Mutating a Minibinder Against Stage III Sporulation Protein AG

The target was stage III sporulation protein AG from Clostridia: MVAGLPVTRKNSKTAEDQNAEKTRLESRLEELLSNVEGVGEVEVIIMTGDEGNTENFSISGNNEVTGVLVAAQGAGSAVTVQNIQQAIMALFQIDANKIRIMKMK

The starting minibinder was: HKSLANKMMNELLQFKNKKIVERISKIFEGAWFLLRKKQKGSSSSSDEKLVKKIIKKVKKVLKGDLSDDEIIDKVRDIILDTFLEKFKALSN

The predicted pose of the binder on its target:
Amino acid sequence: MVAGLPVTRKNSKTAEDQNAEKTRLESRLEELLSNVEGVGEVEVIIMTGDEGNTENFSISGNNEVTGVLVAAQGAGSAVTVQNIQQAIMALFQIDANKIRIMKMK
Amino acid sequence: HKSLANKMMNELLQFKNKKIVERISKIFEGAWFLLRKKQKGSSSSSDEKLVKKIIKKVKKVLKGDLSDDEIIDKVRDIILDTFLEKFKALSN
Repeated sequence: MVAGLPVTRKNSKTAEDQNAEKTRLESRLEELLSNVEGVGEVEVIIMTGDEGNTENFSISGNNEVTGVLVAAQGAGSAVTVQNIQQAIMALFQIDANKIRIMKMK
Repeated sequence: HKSLANKMMNELLQFKNKKIVERISKIFEGAWFLLRKKQKGSSSSSDEKLVKKIIKKVKKVLKGDLSDDEIIDKVRDIILDTFLEKFKALSN
């Protein structure tokens, strides 16, 4: 019998595991937002508390989302920007000042 | 949609305190907001099915031995995945 996924340690949270979880979350959010009319293609970067602390890769146990950057094709529309911002505020329970939304070419 | 979020809250309060359940409800409302932007018009009976599916999956997480932050992370994944499946169905 083949386990479909990694046989790594059952309770470890390495820097690679945290990066994979963040990347998966970014991909899911990109898919969700791109399915909303007016948004178009989307790229999302989620910043956690350890990224605001020191180095480019962080291995801290603090997974608090401290910022979200969104680049969207439809971000030239104020309505689209407002809709994206409102959704991200609710999904991550962060204030608007931690969200950056910009137009993608 | 507010009545569906309240139904979810009431069912989940049987397992966890109000603070965690309110966070879960807000995540649900955020995803629901995006669904309403894609789906014009009033809600349908399929919305109740969606909510029941989410509640069932979330209850399994709440019965586990996870910290509050781990619960929120897993619940966000469940909600995002379930709403994404709904979005794909609406696109066809």

All structures were predicted, and every statement about binding was inferred from them rather than measured.

Mutant 1. The binder mutations K38R in helix 2 and D73N and K88R in helix 4 were together predicted to improve binding. Arg38 kept the lysine's contact with target Asn35 and added a hydrogen bond to its backbone. Arg88 formed a salt bridge with target Glu31, which lysine had only grazed, while position 73 remained without a steady partner. Arginine's reach may have helped at both sites. This mutant became the template, the best design so far and the basis for further mutation.

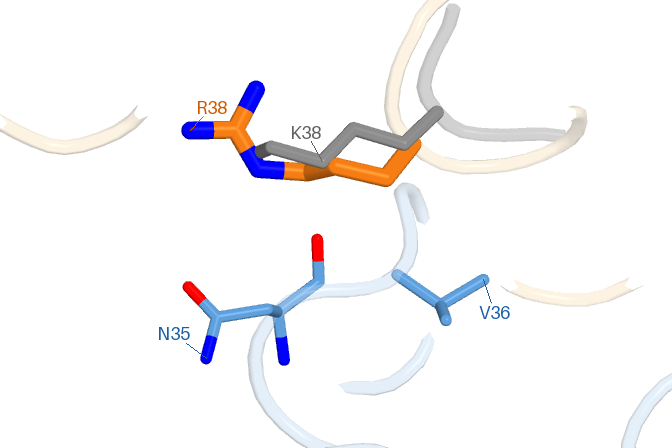
K38R beside target Asn35 and Val36, with the old side chain gray, the new one orange and target residues blue. Only one of the repeated predictions is pictured each time, with dashes for its possible hydrogen bonds; a bond that most other predictions lack is treated as absent in the text.

Mutant 2. Combining I27Y in helix 2 with R88Y was predicted to be very harmful, and no reliable complex emerged. In the template, Ile27 had rested against target Leu91. Tyrosine may have been too bulky there, and at position 88 it could not supply the charge for a salt bridge.

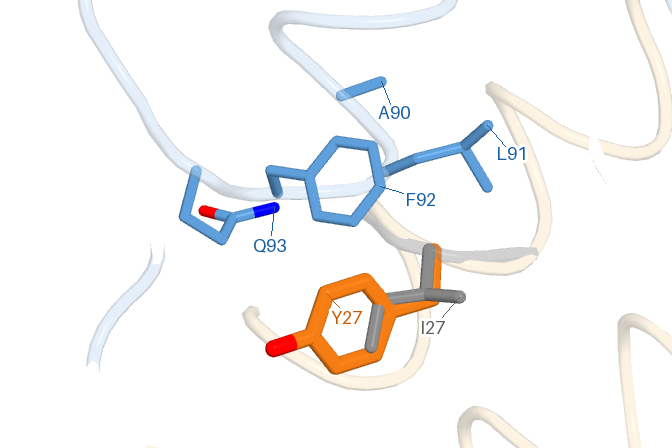
I27Y near target Ala90, Leu91, Phe92 and Gln93.

Mutant 3. With L34S in helix 2 and D69N in helix 4, the binder was predicted to bind worse. Leu34 had nestled among target Leu32, Leu33, Val36 and Ala87. Serine kept only Ala87 of these and hydrogen-bonded to the backbone of target Gln86. The binder shifted, and its Arg23 lost target Gln93. Removing the negative charge of Asp69 near target Glu64 apparently could not offset the lost hydrophobic packing.

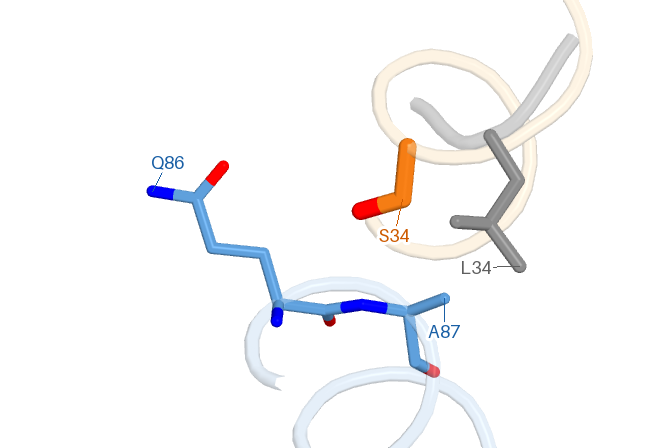
L34S with target Gln86 and Ala87, the old binder superimposed on the new pose.

Mutant 4. I27F and K37N in helix 2, with E70K in helix 4, were predicted to weaken binding greatly. Phe27 still met target Leu91, but Asn37 only brushed target Asn83, against which lysine had packed. Position 70 had no lasting contact in either form. Binder Arg23 traded target Gln93 for a salt bridge with target Glu64, perhaps displaced by the nearby ring.

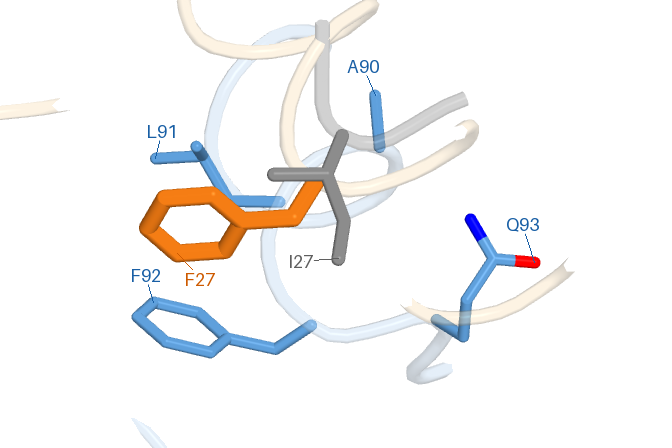
I27F alongside target Ala90, Leu91, Phe92 and Gln93.

Mutant 5. The pair L34D and R38M was predicted to bind much worse. Asp34 lay against target Gln86 and Ala87, abandoning the rest of leucine's patch. Met38 exchanged the bond to target Asn35 for packing on target Val36 and Asn83, and the binder moved. A carboxylate was probably a poor match for the greasy site Leu34 had filled.

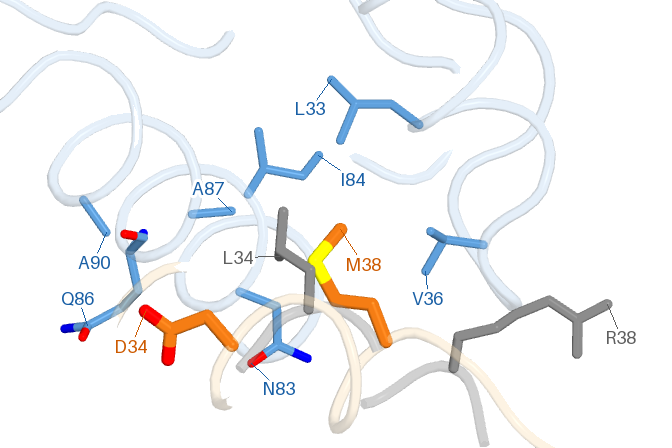
L34D and R38M amid target Leu33, Val36, Asn83, Gln86 and Ala87, with the old binder overlaid on the new pose.

Mutant 6. A31V, alone in helix 2, was predicted to be harmful. Alanine had lightly touched target Leu91, and valine grazed both it and target Leu32. The contacts offered no clear explanation, though a branched side chain may have suited this helical position less well.

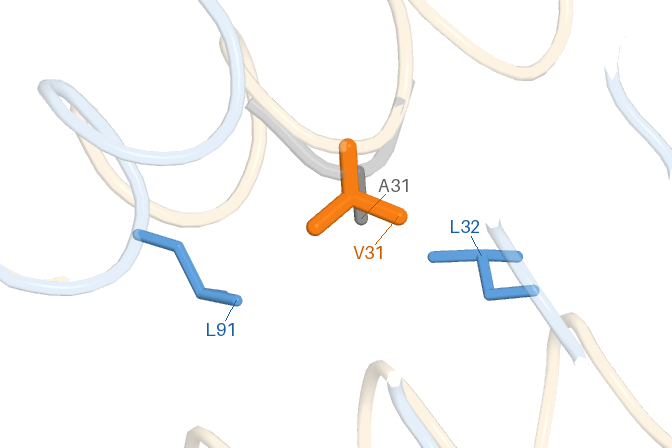
A31V next to target Leu32 and Leu91.

Mutant 7. Three mutations in helix 4, R76N, F87L and R88H, gave far weaker predicted binding and no dependable pose. Arg76 had hydrogen-bonded to the backbone of target Leu91 and leaned on target Phe92. Phe87 had covered target Leu32 and Asn35, and Arg88 had paired with target Glu31. All three side chains shrank, so their effects could not be separated.

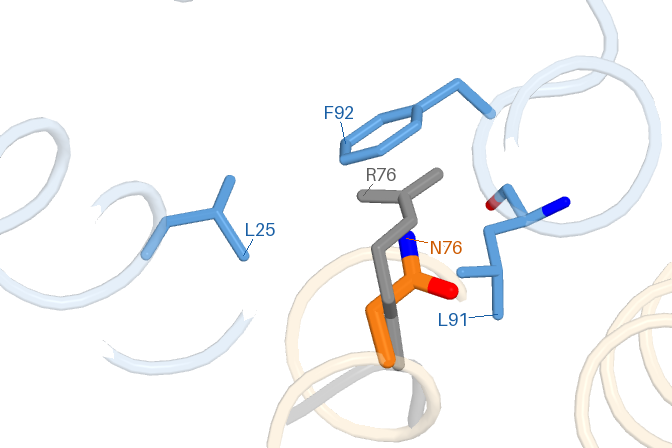
R76N near target Leu25, Leu91 and Phe92, with the mutant placed in the template's pose.

Mutant 8. K26A in helix 2, joined by R76Q and L84G in helix 4, was predicted to be very harmful. No convincing complex formed. Lys26 had only skimmed target Ala90 and Gln93, but Leu84 had packed against target Arg28, Glu31 and Leu32. Glycine removed that side chain and tends to destabilize helices, which may have compounded the loss of Arg76.

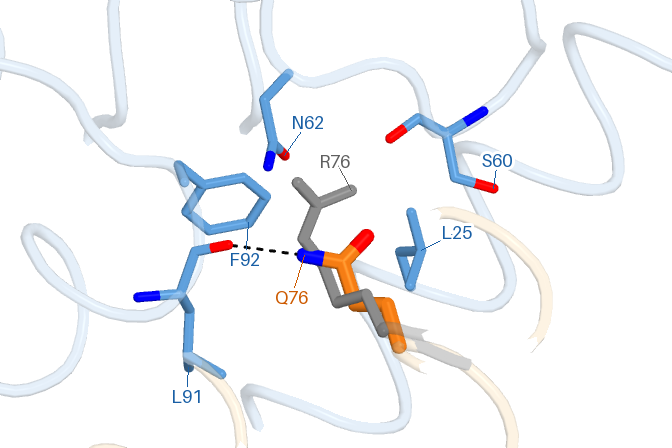
R76Q among target Leu25, Ser60, Asn62, Leu91 and Phe92.

Mutant 9. The binder carrying R76Q and R88E was predicted to bind far worse and could not be placed with confidence. Both arginines had made polar links to the target, and a glutamate at position 88 would be expected to repel its former partner, target Glu31.

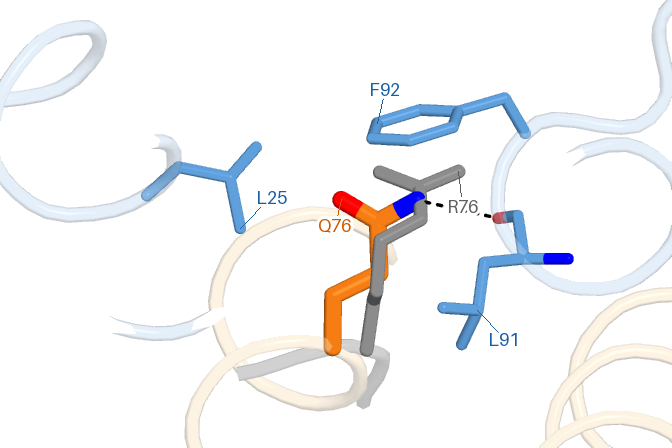
R76Q beside target Leu25, Leu91 and Phe92.

Mutant 10. I27V and A31L in helix 2, plus F83A in helix 4, lowered predicted binding. Val27 only grazed target Leu91, on which isoleucine had packed, while positions 31 and 83 remained marginal contacts. Binder Leu34 also lost target Leu33 and Val36, suggesting a looser hydrophobic fit.

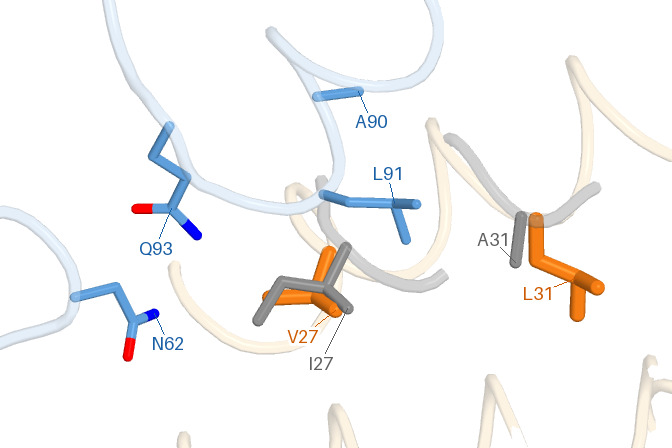
I27V and A31L near target Asn62, Ala90, Leu91 and Gln93.

Mutant 11. R76Q by itself was predicted to be very harmful, leaving no reliable pose. This mutation could therefore have sufficed to impair mutants 8 and 9. Glutamine can donate hydrogen bonds, but it is shorter and uncharged, and probably could not both bond to target Leu91 and lie against target Phe92.

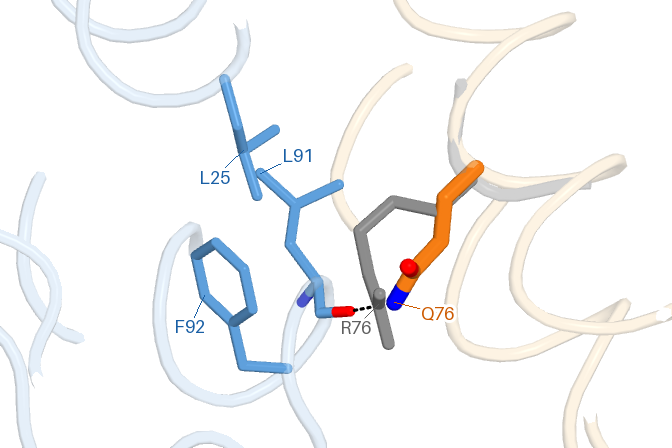
R76Q facing target Leu25, Leu91 and Phe92.

Mutant 12. The single helix 4 mutation D77F was predicted to be helpful. Aspartate had formed a salt bridge with target Arg28, whereas phenylalanine spread across Glu21, Arg24, Leu25 and Arg28 of the target helix. Long charged side chains have nonpolar stems, and covering these and the leucine probably outweighed the lost ion pair. This mutant became the template.

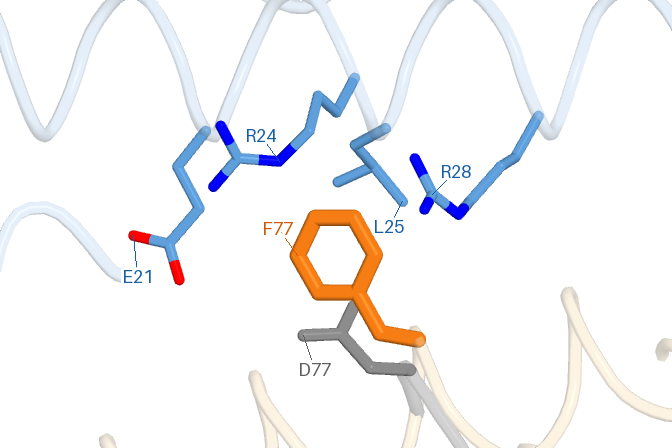
D77F against target Glu21, Arg24, Leu25 and Arg28.

Mutant 13. L34N with K37R was predicted to bind much worse. Asn34 lost target Leu32, Leu33 and Val36, and Arg37 made no steady contact where lysine had met target Val36 and Asn83. The binder shifted, pulling its Phe33 off target Asn83 and Gln86. A third polar replacement for Leu34 had thus accompanied a displaced pose, though none was tested alone.

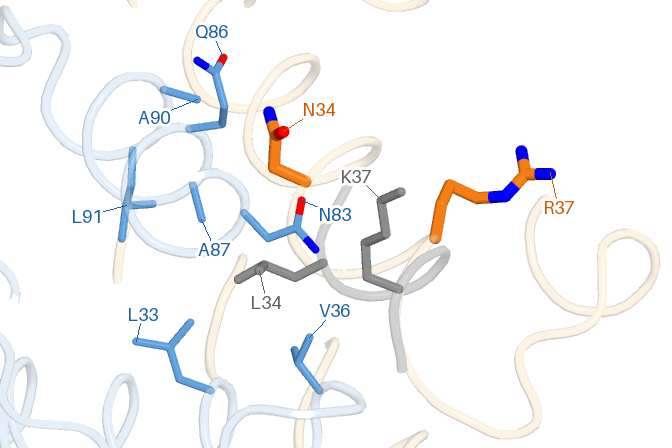
L34N and K37R with target Leu33, Val36, Asn83, Gln86 and Ala87.

Mutant 14. Together, I27L, the loop mutation Q39E and R76I were predicted to be harmful. Leu27 preserved the contact with target Leu91, and position 39 stayed unengaged. Ile76 retained this template's packing on target Leu25 and reached target Ile59, but lost target Phe92 and could not hydrogen-bond through its side chain. Binder Arg23 also lost its bonds to target Gln93. Hydrophobic contact seemed an incomplete substitute for Arg76.

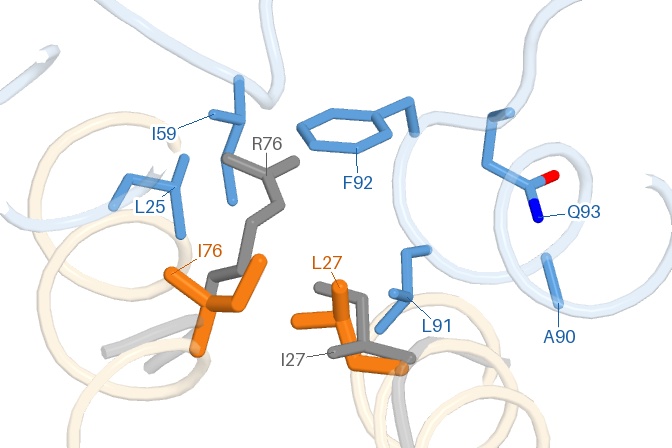
R76I and I27L among target Leu25, Ile59, Leu91, Phe92 and Gln93.

Mutant 15. K26Q with F87I was predicted to bind better. Gln26 remained peripheral, skimming target Ala90, Leu91 and Gln93, while Ile87 kept target Asn35 but gave up target Leu32. The contacts did not explain the gain, although the ring at position 87 was evidently dispensable. Both mutations entered the template.

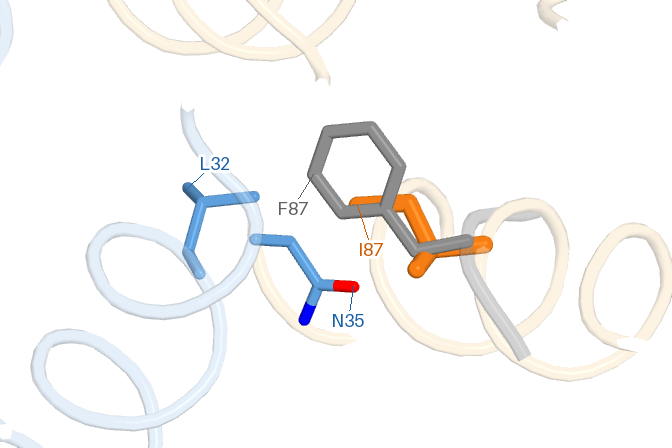
F87I beside target Leu32 and Asn35.

Mutant 16. Predicted binding fell sharply with N73M and D81A, both in helix 4, and no trustworthy pose remained. In this template, Asn73 had hydrogen-bonded to target Glu21, and Asp81 had formed a salt bridge with target Arg28. Neither nonpolar replacement could reproduce those bonds, and either loss may have mattered.

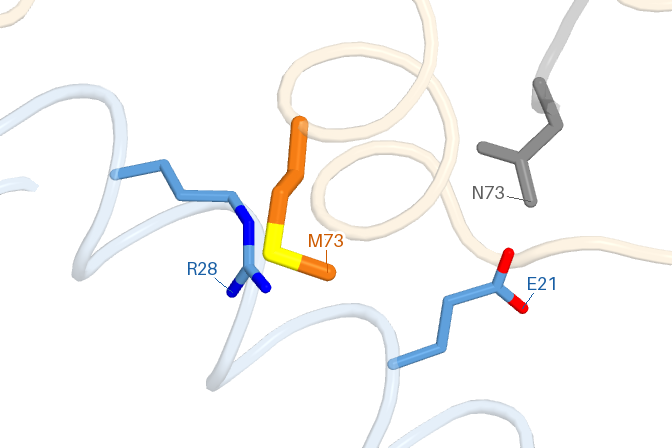
N73M near target Glu21 and Arg28, with the mutant superimposed on the template's pose.

Mutant 17. R76Q paired with L84I was predicted to bind far worse. Ile84 kept all of leucine's partners. Gln76 managed the hydrogen bond to the backbone of target Leu91 but lost target Leu25 and Phe92. Binder Ile27 slipped off target Leu91, and binder Gln26 replaced Arg23 in bonding to target Gln93. The hydrogen bond from position 76 was apparently insufficient without arginine's packing or charge.

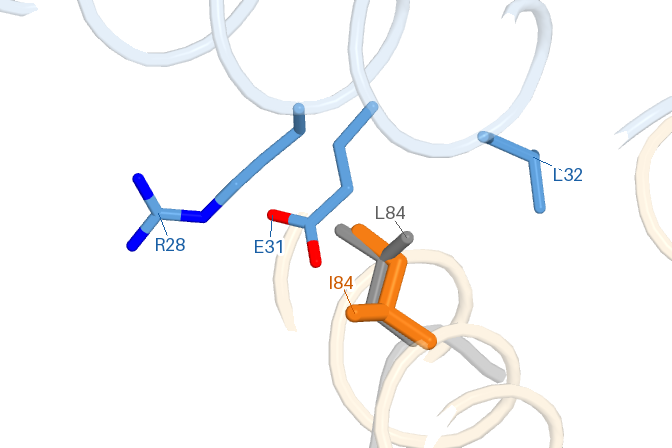
L84I against target Arg28, Glu31 and Leu32.

Mutant 18. Q26M, with S91N in helix 4, was predicted to be helpful. Met26 packed against target Gln93, which glutamine had merely brushed, and Asn91 hydrogen-bonded to target Asn35 where serine had lacked a steady partner. Binder Arg23 lost its backbone hydrogen bond with target Gln93. Longer side chains at opposite edges of the interface probably more than compensated, and both were kept.

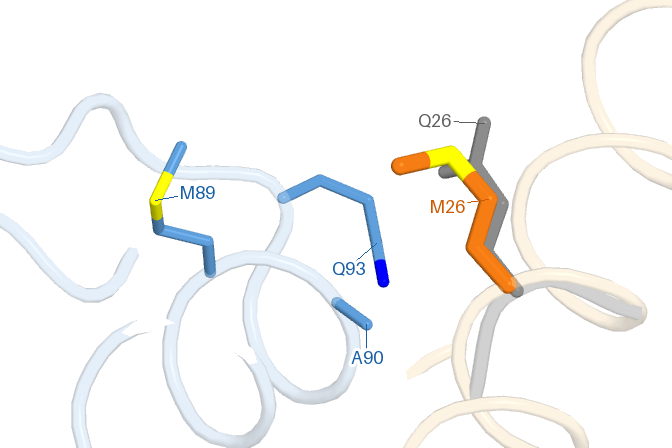
Q26M near target Met89, Ala90 and Gln93.

Mutant 18 was the best design overall, with a confidently modelled interface and far better predicted binding than the start. It carried K26M, K38R, D73N, D77F, F87I, K88R and S91N in this sequence: HKSLANKMMNELLQFKNKKIVERISMIFEGAWFLLRKRQKGSSSSSDEKLVKKIIKKVKKVLKGDLSDDEIINKVRFIILDTFLEKIRALNN

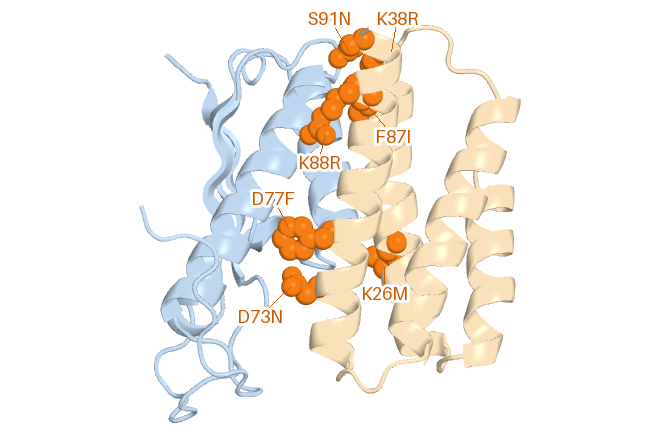
The final complex, with the target pale blue, the binder pale orange and side chains differing from the start shown as orange spheres.

For this target, the predictions favored hydrophobic packing bordered by polar links, supplied mainly by binder helices 2 and 4. Single mutations gave the clearest evidence. Position 76 called for arginine, spanning target Leu25, Phe92 and the Leu91 backbone. Position 77 preferred an aromatic ring to aspartate along the target helix from Glu21 to Arg28, and position 31 preferred alanine to valine.

Combined mutations suggested keeping binder Leu34 in the patch around target Leu32 and Val36, Ile27 on target Leu91, and Leu84 on target Arg28, Glu31 and Leu32. At the rim, the favored designs paired binder Asp81 with target Arg28, Arg88 with target Glu31, Asn73 with target Glu21, Arg38 and Asn91 with target Asn35, and Arg23 and Met26 with target Gln93. The predictions argued against shortening Arg76 and, less directly, against polar residues at binder position 34, aromatic ones at 27, and removing the charges that faced target Arg28 and Glu31.